# A minibinder against a HigA family antidote protein

A phenylalanine beside a run of glutamates marks this site on a bacterial addiction module antidote protein of the HigA family. The 78-residue starting minibinder met it with two helices: helix 1 faced the glutamates, while helix 2 reached the target's N74, L75 and Q78 once the chains were read as follows.

Target: MTQDKRTEVISHPGEILKEEFLDELDVSISQLAGAIDVTRARVNEIVRGKRGITADTALRFGLFFKTSPEFWMNLQRQYDLVLAASKLVDILPTLRHIDEIRVR

Starting binder: MTEEEKIRLAKLAIKIALRKLKKQNGGKLPSYEELYKASKYYAHIITKQGGPKNQLDEEEFEKLVKEAYEKAKKEANQ

Predicted starting complex, target first:
């Protein structure tokens, strides 16, 4: 897959949380944290892109925002894969497939 | 998944794509083609890639993207 930096559209799930949920619904970080029984620091770290969304958090966000938990997990999964792929762009082509270790 | 849920997720995918592309383009509106591609990408992610039953019909999705593009274009001209 060819990746052009100008066309990369993946956002950290925390950016989506802030821009499409908190800001749009006028919900503060403190209000969200209190409502879902997590620390304000935990939510703030997610919003700032310093913390990923775990399954635990995805369930809490799903309940509060009336989304599926899978909505949040899918965003996190894609972000993780894109980020990892960019770091491994030179390495992945050098790795072997399972068929390449079967000698005989 | 209901048709209304598919439409809601499609609209969300388009909003995310538009906001991201504008950030990458210094606040300027992307081309329609750029918006369409990015919107499809996010719609695919959001709907879990669970098969065609979870995806909005292509013609209906394109209509939503065109509507969002025209709305954004009008706002940029003001």
């Amino acid at each position: 897959m060819t990746q052009d930096k100008r066309t990369e559209v993946i956002s950290h799930p925390g950016e989506i949380l802030k821009e499409e949920f908190l800001d749009e619904l006028d919900v503060s970080i403190s209000q969200l944290a209190g409502a879902i029984d997590v620390t304000r620091a935990r939510v703030n770290e997610i919003v700032r892109g310093k913390r990923g969304i775990t399954a635990d958090t995805a369930l809490r966000f799903g309940l509060f925002f009336k989304t599926s938990p899978e909505f949040w997990m899918n965003l996190q999964r894609q972000y993780d894969l894109v980020l990892a792929a960019s770091k491994l762009v030179d390495i992945l082509p050098t790795l072997r497939h399972i068929d390449e270790i079967r000698v005989r | 998944m209901t048709e209304e849920e598919k439409i809601r997720l499609a609209k969300l995918a388009i909003k995310i794509a538009l906001r991201k592309l504008k950030k990458q383009n210094g606040g300027k509106l992307p081309s329609y083609e750029e918006l369409y591609k990015a919107s499809k990408y996010y719609a695919h992610i959001i709907t879990k890639q669970g098969g065609p039953k979870n995806q909005l019909d292509e013609e209906e999705f394109e209509k939503l993207v065109k509507e969002a593009y025209e709305k954004a274009k009008k706002e940029a001209n003001q």

All structures and effects were computed, and none was measured by experiment. Each variant was compared with the parent sequence, meaning the best design up to that point. Replacements always refer to binder residues.

## Helix 1 and the glutamates

With L12M in helix 1, the binder was predicted to bind about as avidly as before. Leucine had rested against target E20 and F71, and methionine met F21 and F71. Either flexible, nonpolar side chain seemed to suit this aromatic patch. The parent sequence kept leucine.

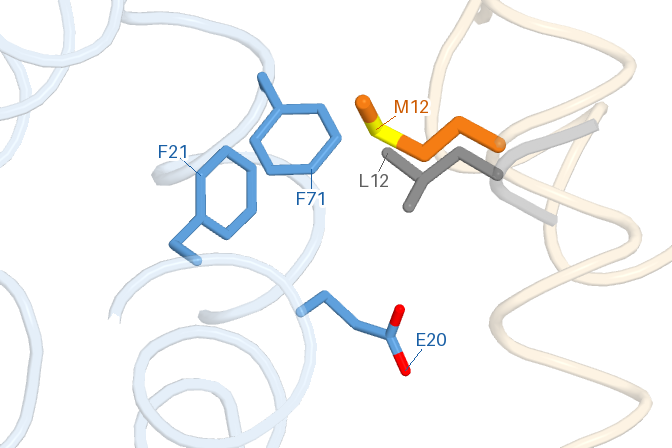
L12M near target E20, F21 and F71, with the old side chain gray, the new one orange and target residues blue. Each close-up shows one of several predicted models, with close polar atoms joined by dashes; a bond that most other predictions lack is treated as absent in the text.

Predicted affinity following I16V, one turn along, was maintained. The shorter valine still touched the target's I16 but no longer reached E20, a contact that apparently mattered little. Isoleucine stayed.

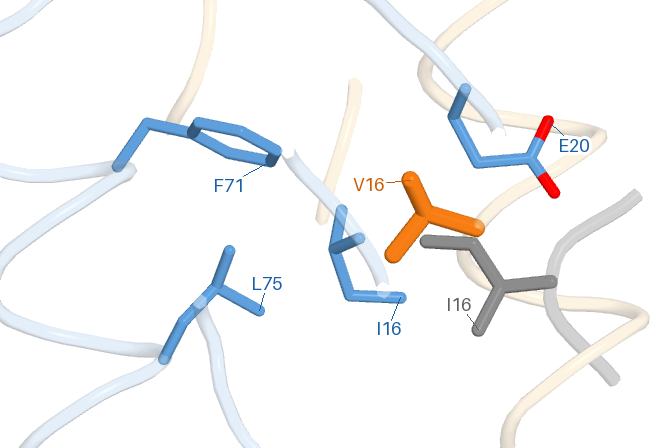
I16V with target I16, E20, F71 and L75.

In this model, R19E left the binder worse at binding the target. This helix 1 arginine had lain against target E19 and formed salt bridges with E19, E20 and E24. The variant could not be placed reliably, so its contacts were unknown, but an acid facing three acids would probably be repelled. Arginine stayed.

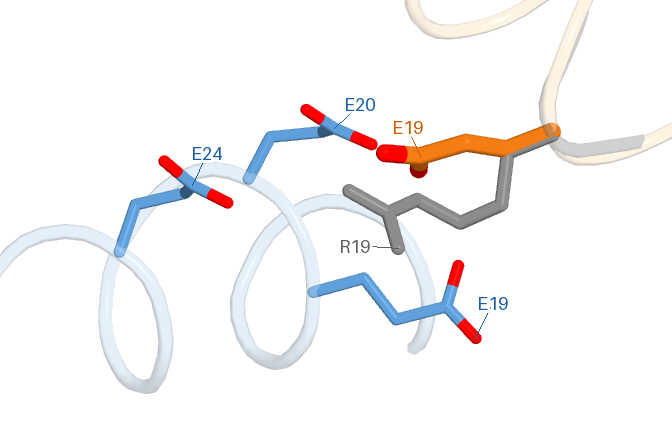
R19E laid onto the earlier design's pose, with target E19, E20 and E24.

## Both helices and the target's N-terminal region

Computed binding under Y42F, in helix 2, was preserved. Tyrosine had touched target I10 and hydrogen-bonded to the backbone of V9 and S11. Phenylalanine, lacking the hydroxyl, simply leaned on V9, while binder K20 gained a salt bridge with target E15. These gains may have offset the lost bonds. Tyrosine was retained.

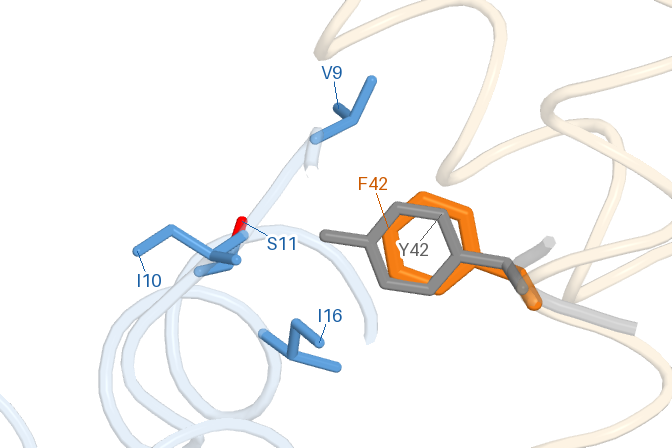
Y42F with target V9, I10, S11 and I16.

With K15R in helix 1, the binder was expected to bind more avidly. Lysine had bridged to target E20 and E24. Arginine gave up E24 but engaged E20 through both a salt bridge and a backbone hydrogen bond. Its guanidinium group offers several donors, which plausibly made for a better grip. R15 entered the parent sequence.

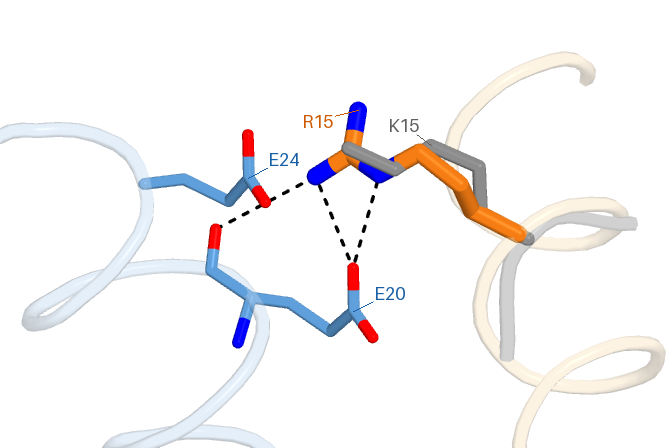
K15R with target E20 and E24.

Modelled affinity following K37E and A38V together increased greatly. Neither helix 2 position had made a lasting contact. Now E37 touched target M1 and V38 met V9, while binder Y41 also reached M1 and binder E34 settled against K5 with a salt bridge. Helix 2 seemed to have extended its hold along the target's N-terminal region, although the credit could not be divided. Both replacements were carried forward.

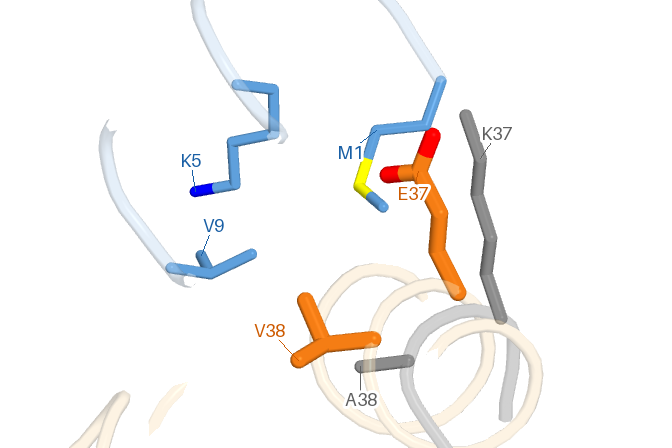
K37E and A38V with target M1, K5 and V9.

## The aromatic patch and the periphery

L12D appeared, in the model, to leave the binder far worse at binding. Leucine's contacts with target E20 and F71 shrank to a glancing touch on F71, and binder R19 lost its salt bridge with E19 while coming to rest against E20. A short, charged side chain is probably ill suited to covering an aromatic ring, especially beside a glutamate. Leucine stayed.

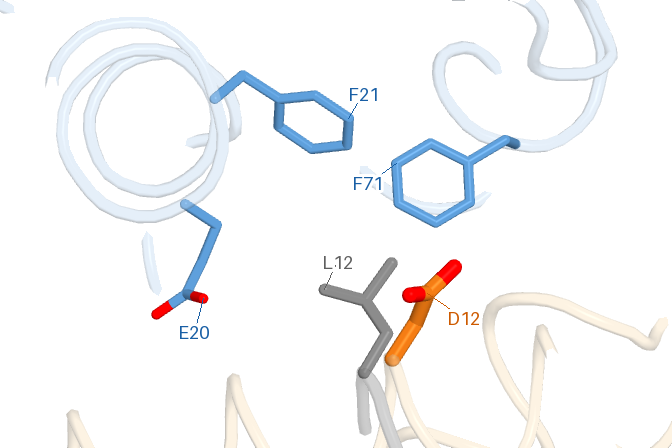
L12D with target E20, F21 and F71.

Predicted binding under E37M was essentially unchanged. Methionine kept the contact with target M1 and added K5, suggesting that this position did not need a negative charge. The parent sequence kept E37.

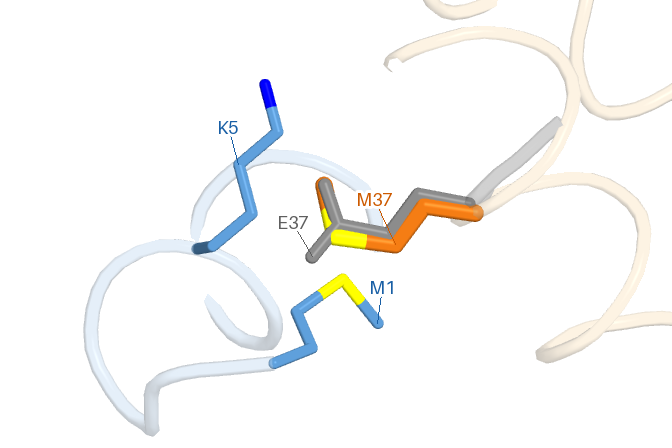
E37M with target M1 and K5.

With E60K in helix 3, the binder was expected to bind much as before. Neither side chain had a steady partner on the target, which likely explained the indifference to a charge reversal. It was not adopted.

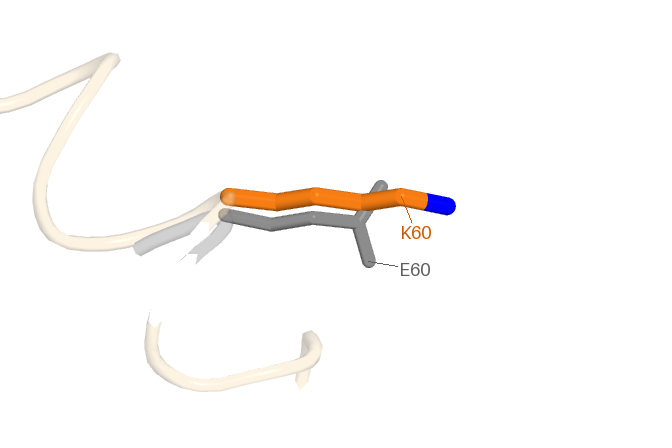
E60K, with no target residue close enough to draw.

## Along helix 1 and across the outer surface

Computed affinity following Q24L, in helix 1, increased. Glutamine had hydrogen-bonded to the backbone of target E8, whereas leucine nestled against E8 and V9. Covering nonpolar surface was apparently worth more here than that polar bond. L24 joined the parent sequence.

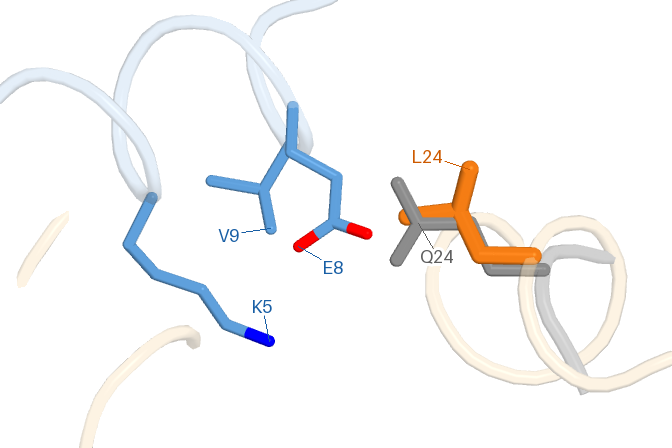
Q24L with target K5, E8 and V9.

In this model, L12Y with Q49I left the binder worse at binding. Leucine had by now been touching target E20, F21 and F71, and tyrosine kept only the two rings. In helix 2, isoleucine retained glutamine's contact with E70 and added N74. Binder R8 also gained hydrogen bonds to the backbone of target F65 and K66. The contacts did not explain the decline, since methionine at 12 had also missed E20 without penalty. Neither replacement was kept.

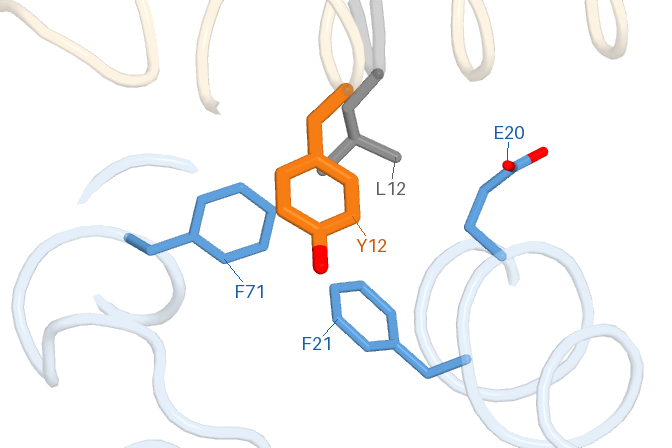
L12Y with target E20, F21 and F71.

Modelled binding under K66R, in helix 3, was preserved. Neither residue engaged the target consistently, and the charge was the same. Lysine stayed.

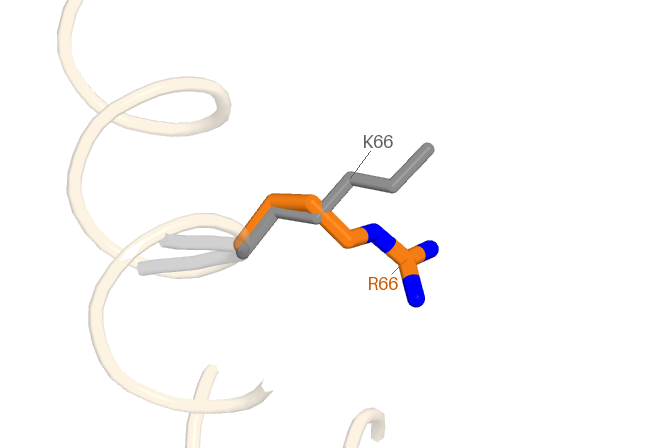
K66R, with no target residue near enough to show.

With T2S, the binder was predicted to bind just as avidly. This loop position made no stable target contact with either small polar side chain. Threonine stayed.

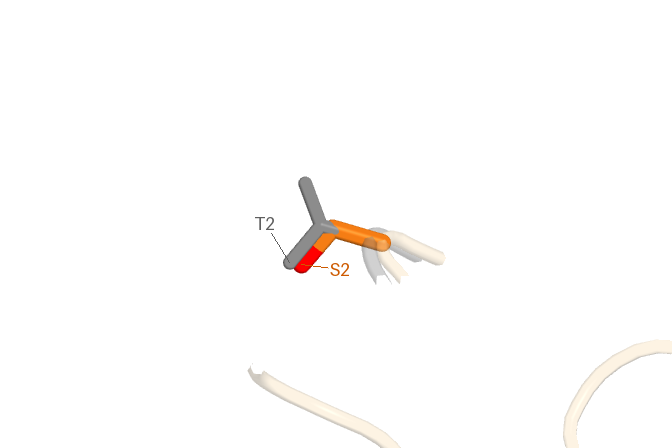
T2S, with no target residue within drawing range.

## The charged contacts of both helices

Predicted affinity following R19N and L24F decreased sharply. Asparagine offered a hydrogen bond to target E20 in place of arginine's salt bridges with E19, E20 and E24. Phenylalanine touched E8 but lost V9. Binder R15 also lost its backbone bond to E20 and Y41 its contact with I10, although K20 gained a bond to the I10 backbone. Losing the positive charge at 19 was a plausible cause, consistent with R19E, but L24F may have contributed. The parent sequence stood.

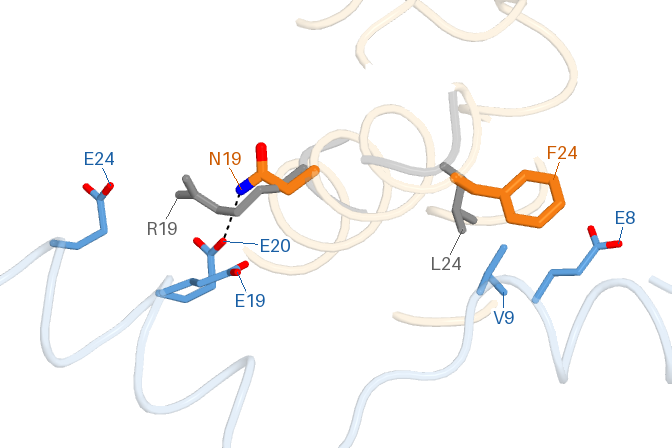
R19N and L24F with target E8, V9, E19, E20 and E24.

K20R with E34K left the modelled binder worse at binding. In helix 1, arginine kept lysine's contact with target V9 but traded the E15 salt bridge for a hydrogen bond to the E8 backbone. In helix 2, K34 lost the pairing with target K5 and only grazed E8 and V9. Either broken ion pair could have been responsible, and both replacements were dropped.

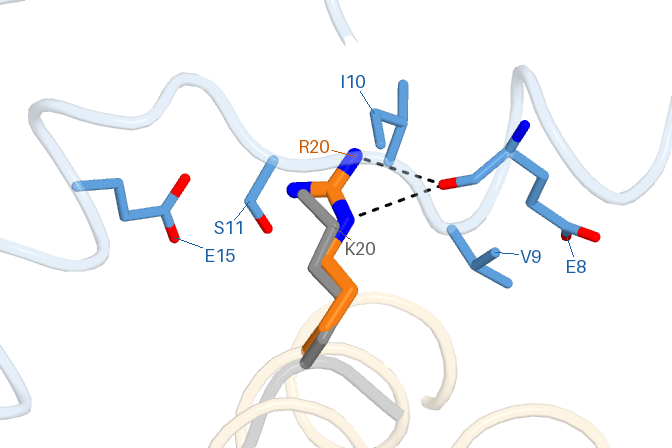
K20R with target E8, V9, I10, S11 and E15.

Computed binding under K20Y and Q49E was severely impaired. Tyrosine met target I10 instead of V9 and E15, and E49 no longer touched E70, perhaps through like-charge repulsion. The binder shifted: L12 left target F71, I16 moved from E20 to F71, and R15 lost its backbone bond to E20. New salt bridges, from binder E5 to target K66 and binder R19 to target E15, evidently did not compensate. Neither replacement could be blamed alone, and neither was kept.

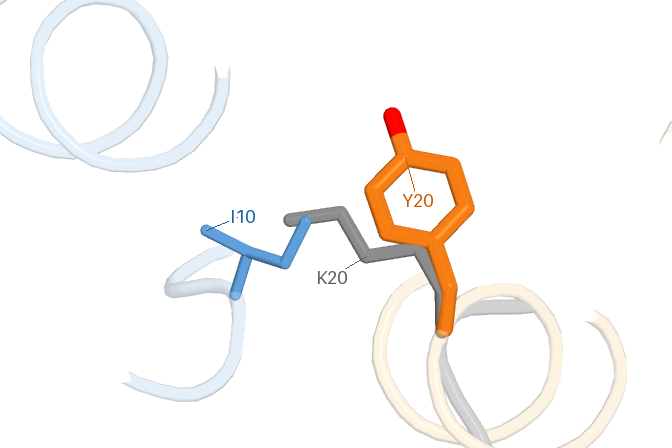
K20Y with target I10, the old binder laid onto the new pose.

## The whole interface

The best design carried K15R, Q24L, K37E and A38V. It had a confidently modelled interface and was predicted to bind far better than the starting binder.

Final binder: MTEEEKIRLAKLAIRIALRKLKKLNGGKLPSYEELYEVSKYYAHIITKQGGPKNQLDEEEFEKLVKEAYEKAKKEANQ

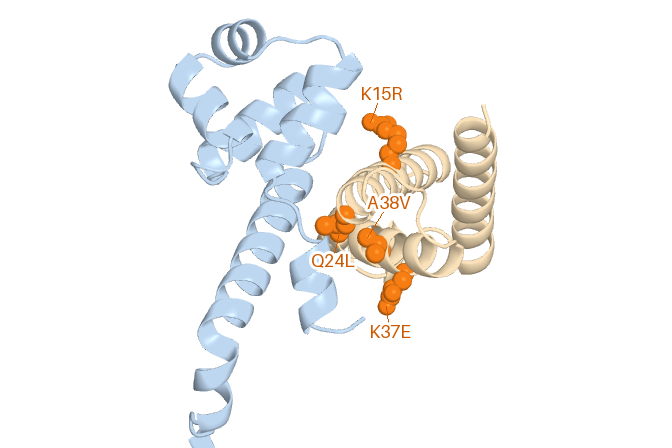
The final complex, with the target pale blue, the binder pale orange and side chains that differ from the start as orange spheres.

The predictions favored a positive face on helix 1 against target E15, E19, E20 and E24, with arginine at binder positions 15 and 19 and lysine retained at 20 and 23. They favored leucine or methionine at 12 against target F21 and F71, and isoleucine or valine at 16.

Around target V9 they favored nonpolar cover from binder L24 and V38, the latter tested only alongside K37E. Binder E34 paired with target K5, position 37 accepted glutamate or methionine, and 42 accepted tyrosine or phenylalanine. Binder Y41, I45 and I46 together covered target F71, N74, L75 and Q78, but were never varied.

The clearest things to avoid were acids at binder positions 12 and 19. Paired replacements that broke the salt bridges at 19, 20 or 34 also lowered predicted binding, while those tried away from the interface made little difference.